# Fitting a minibinder to a strand of bleomycin resistance protein

The target was a bleomycin resistance protein from Alphaproteobacteria: MPAALVPELYVSELARSLAFYCDLAGFEIRYERRDEAFAYIGLGTAELMLEEPVGRTWLTAALDHPYGRGINLQISVPDAGRLYAVFCDAGATIVNALEEKSYTRRDDTVLVRQFVVADPDGYLLRFAQIISEHTS

The starting design was a 66-residue minibinder: GEWEPLEGFEFYPVVRHALREEGFDIDEAEISWRRIPDSPLVELRVRYRDRTVTLIVPARFVGIPQ

Here is the predicted structure of the unmutated complex.
Amino acid sequence: MPAALVPELYVSELARSLAFYCDLAGFEIRYERRDEAFAYIGLGTAELMLEEPVGRTWLTAALDHPYGRGINLQISVPDAGRLYAVFCDAGATIVNALEEKSYTRRDDTVLVRQFVVADPDGYLLRFAQIISEHTS
Amino acid sequence: GEWEPLEGFEFYPVVRHALREEGFDIDEAEISWRRIPDSPLVELRVRYRDRTVTLIVPARFVGIPQ
């Protein structure tokens, strides 16, 4: 069964986006419809759809590059530091450098290691690793 | 290349969902596959009534060795 929420991102060039998500970020193609320039990808329980805006589209207005305005996606990963190094080595656009942040939640404190990178079309991805949790 | 029939196989849930989203009756559809050279992915051709769709899926999602 698919996840309860699966964002569909319009991309300018599917092959370039697949290199970013699969070769760098470690996503796996779950299925692809090449004749529709469409791919369904996953990283653990995180799932995304990527599609070039050709043929029938679900758009509220004309799509002007860069895309992804007003949204960012947080994705849990087991090792944010390793992934950050991969993106840096590849020359990806780092929007927020690797950091550690403490969050106070209702009944605990969480230490998170995270960074923000932009994909080829401007969609922001925050990759986050929970380092520790301390129940108060 | 040459299409081979894919019979008696349980699809991964995401593949079954994709076919149902296209309106295919999985139990009635004719399903064939062929290898993509030098790739862990395969082509899956699904025919149902007068419709045909091609999916590209990981070989392991349809029980085909890499």

The site centred on the target strand from Glu28 to Arg33 and the loop after it. The binder's fourth strand ran alongside, while its first helix lay against target Tyr31 and Tyr40. All structures and effects on binding described here were computed, and none was measured. Each mutant was built from and compared with the incumbent, the best design up to that point.

## The helix face and the fourth strand

The first mutant combined Ala18→Ser in the helix with Phe61→Trp in the loop after the fourth strand. Ala18 had rested against target Tyr31, and Phe61 against target Arg30. The pair was expected to hurt binding. No reliable bound structure emerged, though a polar hydroxyl may have suited the aromatic neighbour poorly, or the larger ring may not have fitted.

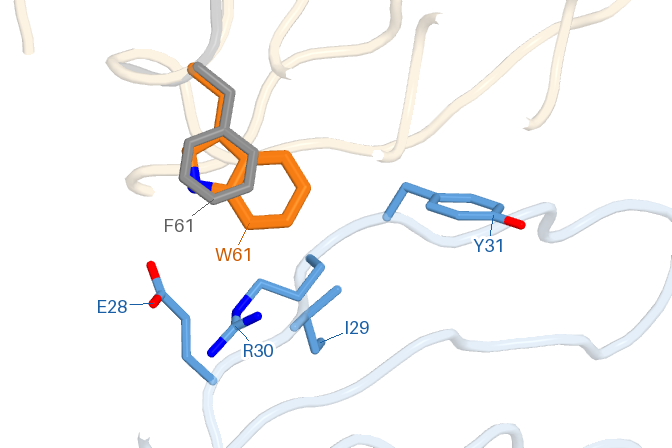
Phe61→Trp is overlaid on the earlier pose near target Arg30, with the old side chain gray, the new one orange and target residues blue. Dashes in these pictures mark polar contacts in a single prediction; some don't hold up in repeat predictions, and the text doesn't count them.

Next came Ala18→Met, Thr54→Ala and Leu55→Glu. Ala18 had touched target Tyr31; on the fourth strand, Leu55 had leaned on target Arg33, which Thr54 only grazed. These mutations were also expected to hurt, and the binder's position became uncertain. Glutamate might have paired with the arginine, but lost leucine packing or crowding by methionine could have outweighed that.

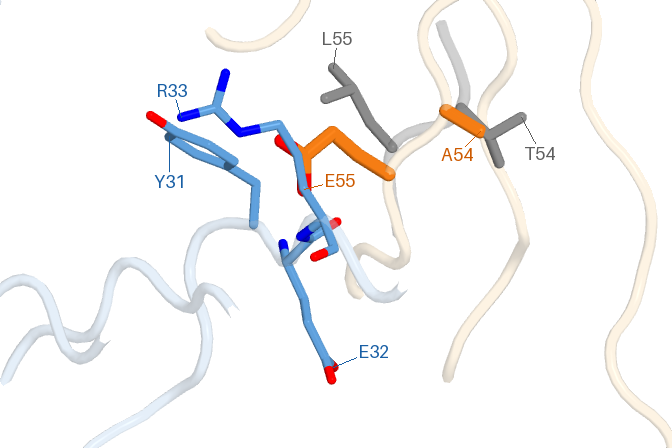
Leu55→Glu and Thr54→Ala are overlaid on the earlier pose beside target Tyr31, Glu32 and Arg33.

Pro13→Glu, Leu41→Asp and Ile56→Val followed. Helical Pro13 had skimmed target Met1, and third-strand Leu41 target Ile29 and Glu32. Ile56 had shared a backbone hydrogen bond with target Glu32 and packed against both it and target Arg34. The combination was expected to hurt. Its contacts were unresolved, but aspartate near the target's glutamate could have caused repulsion.

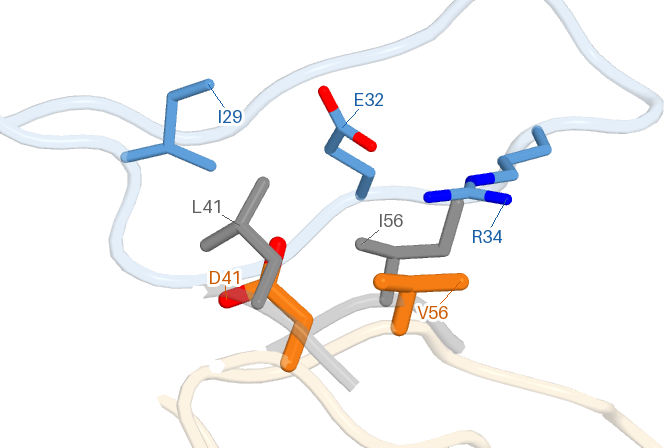
Ile56→Val and Leu41→Asp appear with target Ile29, Glu32 and Arg34.

Ile56→Val was then paired with Val14→Ala, at a helix position that had nestled among target Arg30, Tyr31 and Tyr40. Shortening both side chains was expected to hurt. The mutant could not be placed with confidence, perhaps because it offered less nonpolar surface to bury.

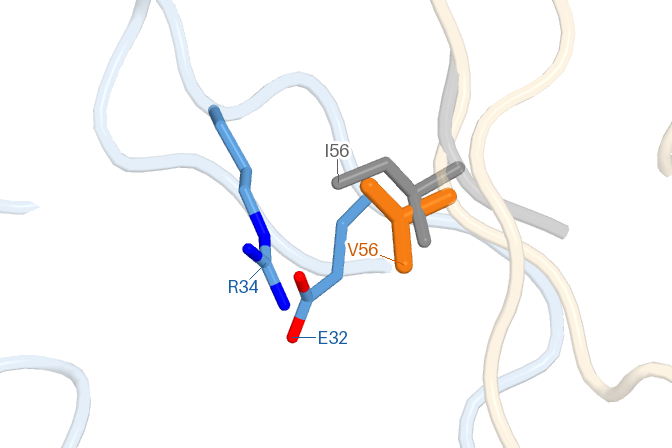
Ile56→Val is shown beside target Glu32 and Arg34.

Another mutant carried Val14→Ile, Leu41→Gln and Arg60→Leu. Val14 had sat against the target's tyrosines, Leu41 at the fringe, and loop residue Arg60 in a salt bridge with target Glu28. The set was expected to hurt, leaving the starting design as incumbent. There was no dependable structure, but leucine could not have kept that salt bridge.

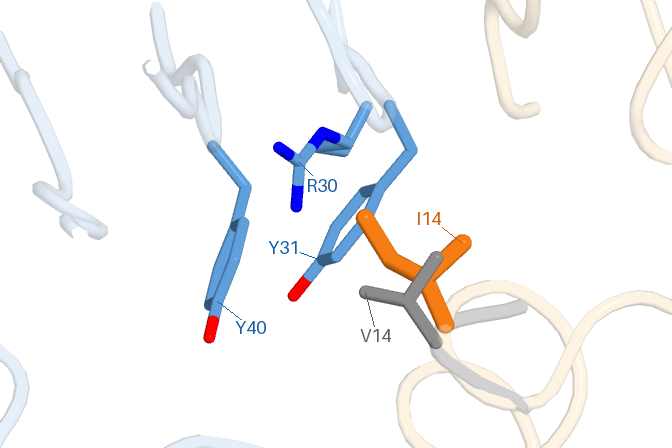
Val14→Ile is overlaid on the earlier pose among target Arg30, Tyr31 and Tyr40.

## Around target Arg33 and Arg34

His17→Val and Thr54→Tyr changed a helix residue touching target Pro2 and a strand residue that had only brushed target Glu32, Arg33 and Asp35. Together they were expected to help, and this mutant became the incumbent.

Val17 still touched Pro2, while Tyr54 packed against target Arg34 and formed a backbone hydrogen bond with it. That arginine also gained a salt bridge to binder Glu43, although it now lay near the binder's own Arg34, a like charge. Longer strand pairing was a plausible source of the gain, but neither mutation was tested alone.

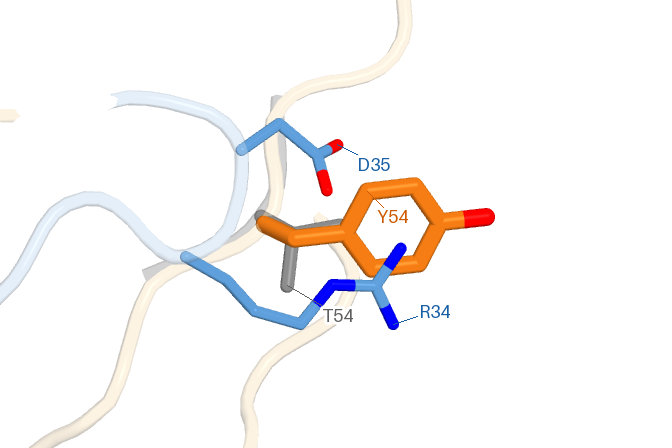
Thr54→Tyr is shown with target Arg34 and Asp35.

Val17→His and Tyr54→Thr reversed those mutations, at the contacts with target Pro2 and Arg34, and came with Ile56→Val beside the same arginine. This was expected to hurt. Val56 kept its backbone bond to target Glu32, but the bond at position 54 and the Glu43 salt bridge disappeared, supporting the idea that the hold on target Arg34 mattered.

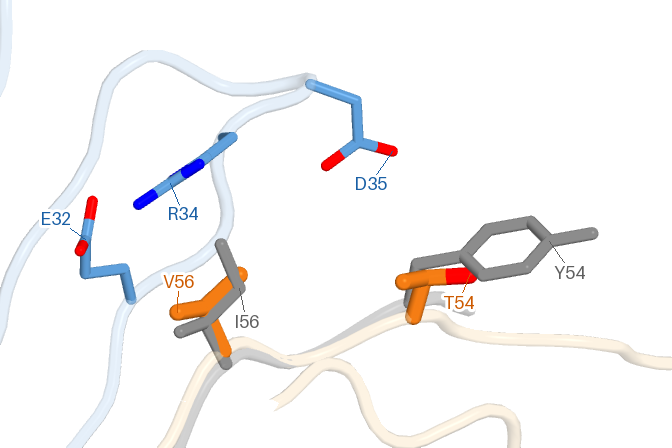
Ile56→Val and Tyr54→Thr appear alongside target Glu32, Arg34 and Asp35.

The next mutant brought together Glu22→Leu, Leu41→Arg and Leu55→Tyr. In the incumbent, helical Glu22 had scarcely reached target Arg33, Leu55 had packed against it, and Leu41 had grazed target Ile29 and Glu32. The trio was expected to help greatly, and all three were carried forward.

Tyr55 contacted both Tyr31 and Arg33 of the target, Leu22 packed against Arg33, and Arg41 formed a salt bridge with target Glu32. Unchanged binder Glu21 gained a hydrogen bond to Tyr31 and a salt bridge to Arg33, while Val17 took over from Val14 against target Tyr40. Arginine has a hydrocarbon stem and a charged tip, so giving target Arg33 both packing and a countercharge probably contributed, though the credit could not be divided.

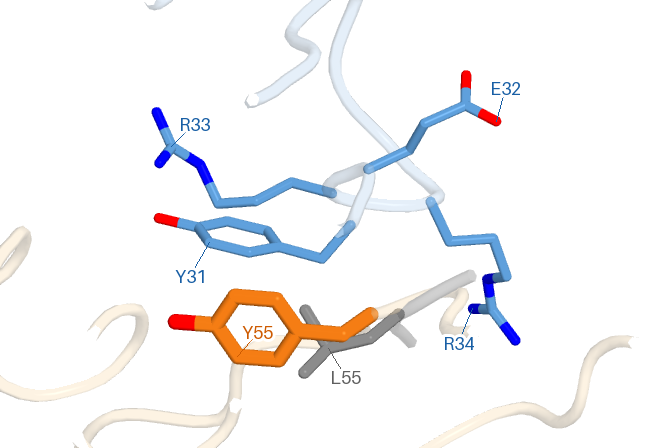
Leu55→Tyr is shown with target Tyr31, Glu32, Arg33 and Arg34.

## The flanks, from target Tyr40 to Glu28

Val17→Tyr and Ile56→Ala altered side chains that had rested on target Tyr40 and Arg34, respectively. Relative to the new incumbent, they were expected to hurt badly. No trustworthy complex was predicted; tyrosine may have crowded the helix face, while alanine may have left a gap along the strand.

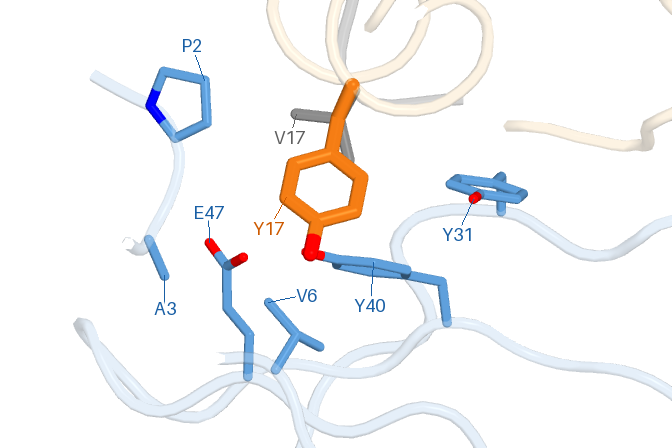
Val17→Tyr is overlaid on the earlier pose near target Pro2, Tyr31 and Tyr40.

Arg34→Ala and Arg60→Tyr replaced two binder arginines, the first near target Arg34 and the second paired with target Glu28. This mutant was expected to hurt considerably. Ala34 made no lasting contact, Tyr60 hydrogen-bonded to Glu28, and binder Leu22 lost its packing on target Arg33. Any relief from repulsion apparently failed to repay the lost salt bridge and packing.

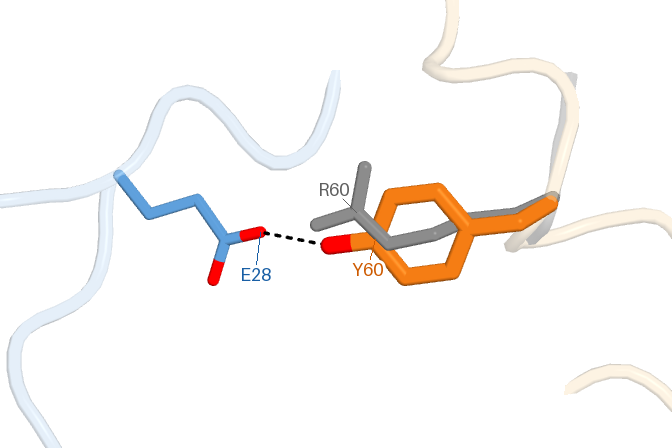
Arg60→Tyr is shown beside target Glu28.

With Tyr55→Arg and Arg60→His, the mutations fell on the ring against target Tyr31 and Arg33 and on the partner of target Glu28. They were expected to hurt severely, and the binding arrangement was unclear. Arg55 would have faced another positive charge, and histidine, shorter and mostly neutral, was probably a poor partner for glutamate.

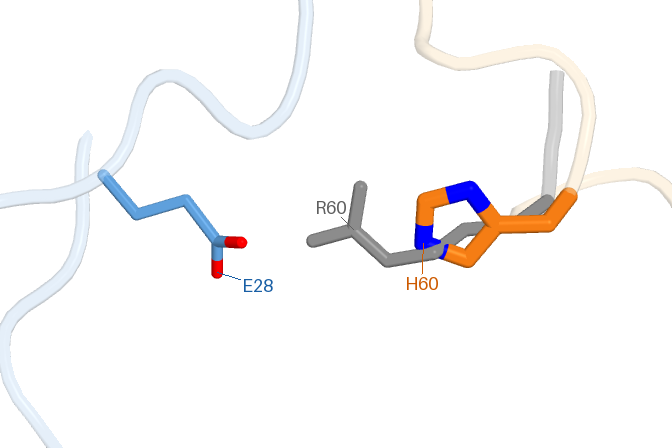
Arg60→His is overlaid on the earlier pose next to target Glu28.

## Along the target strand from Arg30 to Arg34

Leu22→Phe, Arg34→Glu and Phe61→Asn came next. Leu22 had touched target Arg33, binder Arg34 had neighboured target Arg34, and Phe61 had covered target Arg30. The combination was expected to hurt a great deal. Phe22 still reached Arg33, but Glu34 found no stable partner and Asn61 only skimmed the target. Binder Glu21 and Val57 also lost packing against target Met49 and Tyr31, respectively, suggesting a looser fit even though Val14 now reached Arg30.

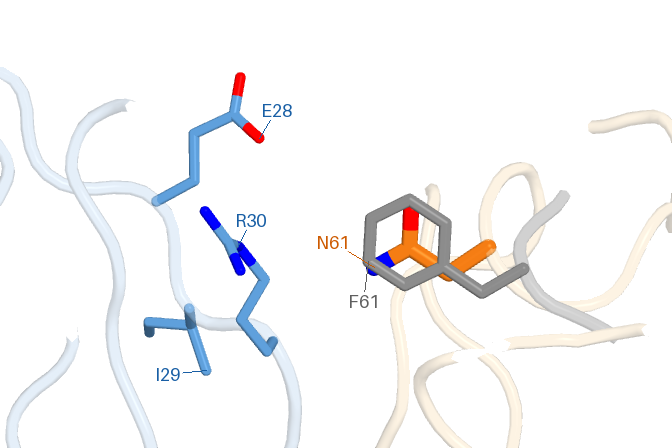
Phe61→Asn appears with target Glu28, Ile29 and Arg30.

Leu22→Gln and Val53→Ala both changed residues that had pressed against target Arg33. They were expected to hurt, though less sharply. Gln22 kept its contact, Ala53 did not, and binder Glu21 lost its polar bonds to target Tyr31 and Arg33. The nonpolar neighbours may have served to hold the arginine where Glu21 could reach it.

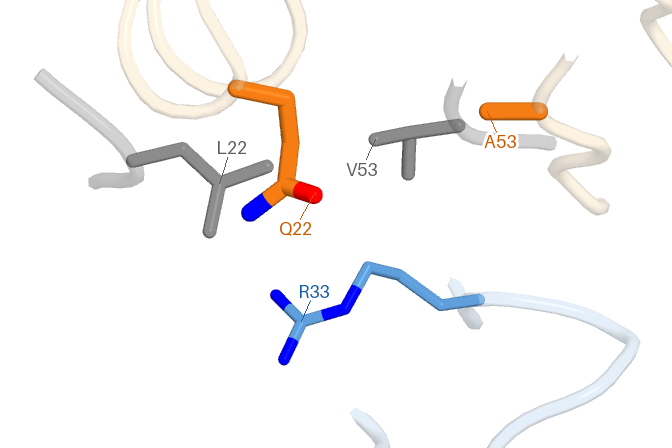
Leu22→Gln and Val53→Ala are shown with target Arg33.

Tyr54→Glu and Ile56→Met changed the strand-pairing residues, whose side chains had both lain against target Arg34. The exchange was expected to hurt substantially. Yet the backbone bonds survived and Glu54 added a salt bridge to that arginine, while binder Leu22 slipped off target Arg33. These contacts did not readily explain so large a setback, although tyrosine and isoleucine generally favor strands more than their replacements do.

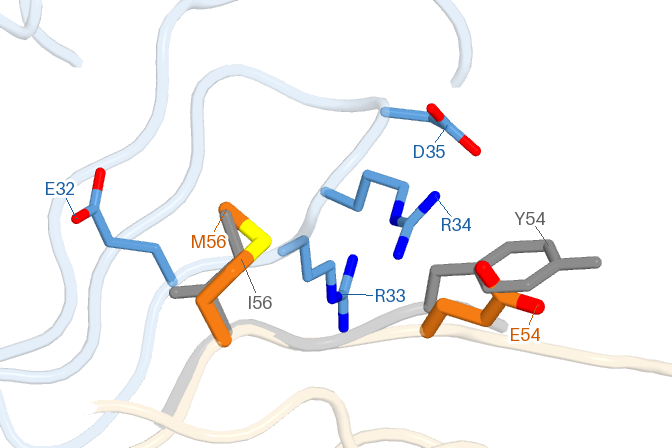
Tyr54→Glu and Ile56→Met appear beside target Glu32, Arg33, Arg34 and Asp35.

Glu21→Asp accompanied Tyr54→Leu and Ile56→Leu at those same strand positions. Glu21 had linked target Tyr31 and Arg33 while packing against target Phe38 and Met49. This mutant was expected to hurt markedly. The leucines preserved the strand contacts, but Asp21 retained only the salt bridge, and binder Val57 lost touch with Tyr31. Aspartate, one carbon shorter, probably lacked the necessary reach.

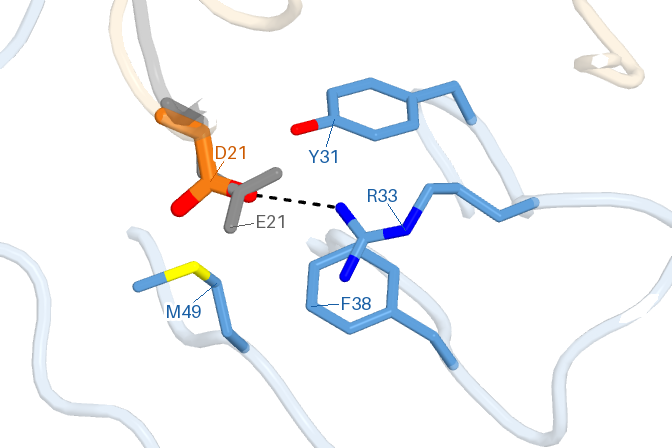
Glu21→Asp is shown among target Tyr31, Arg33, Phe38 and Met49.

Glu21→Tyr, Tyr54→Gln and Tyr55→Lys were also tried together. Glu21 and Tyr55 had each engaged target Tyr31 and Arg33, and Tyr54 target Arg34. The mutations were expected to hurt heavily, and no convincing placement was found. Removing a negative charge and adding a positive one near Arg33 may have turned attraction into repulsion.

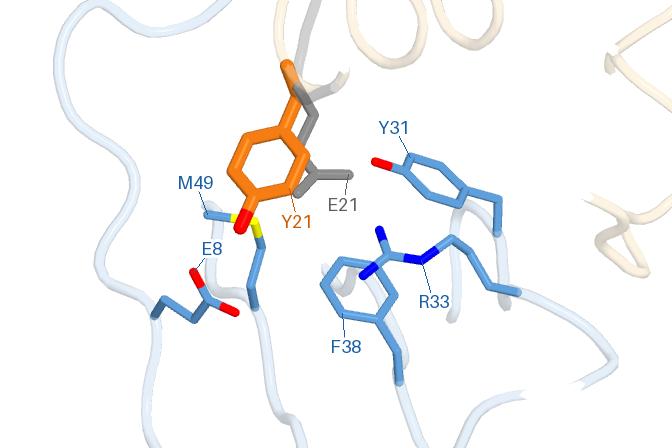
Glu21→Tyr is overlaid on the earlier pose near target Tyr31, Arg33, Phe38 and Met49.

Val14→Ala, Tyr55→Asp and Arg60→Glu replaced two neighbours of target Tyr31 and the partner of target Glu28. They too were expected to hurt greatly. New contacts could not be assigned, but reduced packing on the tyrosine and repulsion between glutamates were both plausible causes.

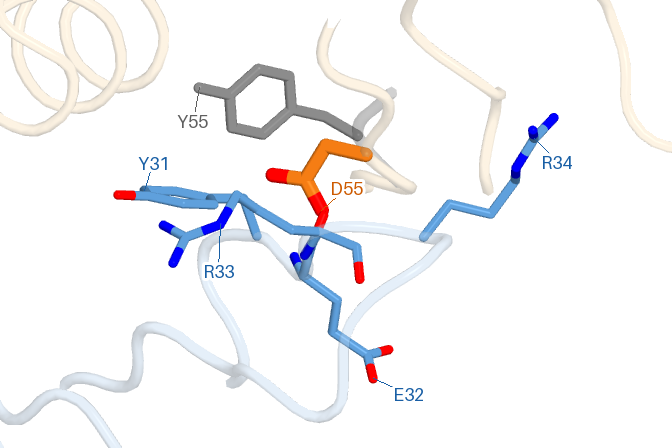
Tyr55→Asp is overlaid on the earlier pose beside target Tyr31 and Arg33.

## The whole interface

The best design carried His17→Val, Glu22→Leu, Leu41→Arg, Thr54→Tyr and Leu55→Tyr, and was predicted to bind far better than the start, with a confidently modelled interface.

Its sequence was: GEWEPLEGFEFYPVVRVALRELGFDIDEAEISWRRIPDSPRVELRVRYRDRTVYYIVPARFVGIPQ

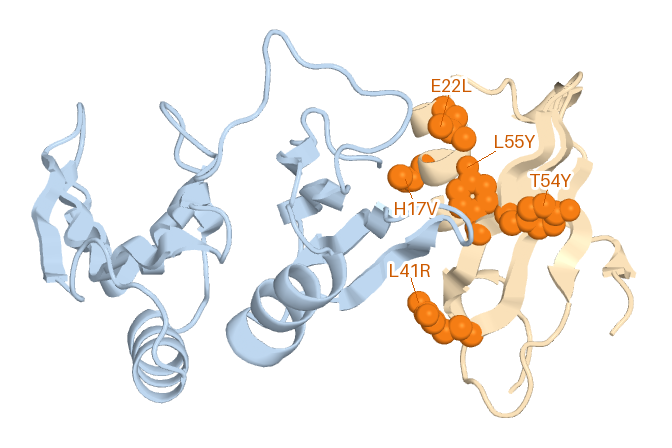
The final complex shows the target in pale blue and the binder in pale orange, with side chains that differ from the start as orange spheres.

The predictions favored a binder strand paired through positions 54 and 56 with the backbone of target Arg34 and Glu32, with tyrosine and isoleucine the best side chains tried. Around target Tyr31 and Arg33, they favored aromatic Tyr55, nonpolar Leu22 and Val53, and the long, acidic Glu21. Compact Val14, Val17, Ala18 and Val57 met the target's tyrosines, and Phe61 covered target Arg30. Opposite charges completed the fit, with binder Arg60, Arg41 and Glu43 facing target Glu28, Glu32 and Arg34, respectively.

Because mutations came in groups, these preferences remained inferences. The predictions argued against charge at binder position 55, large residues at 17 or 18, trimming the nonpolar contacts, and replacing Glu21, Ile56 or Arg60. Even an added salt bridge did not ensure a predicted gain when the surrounding packing changed.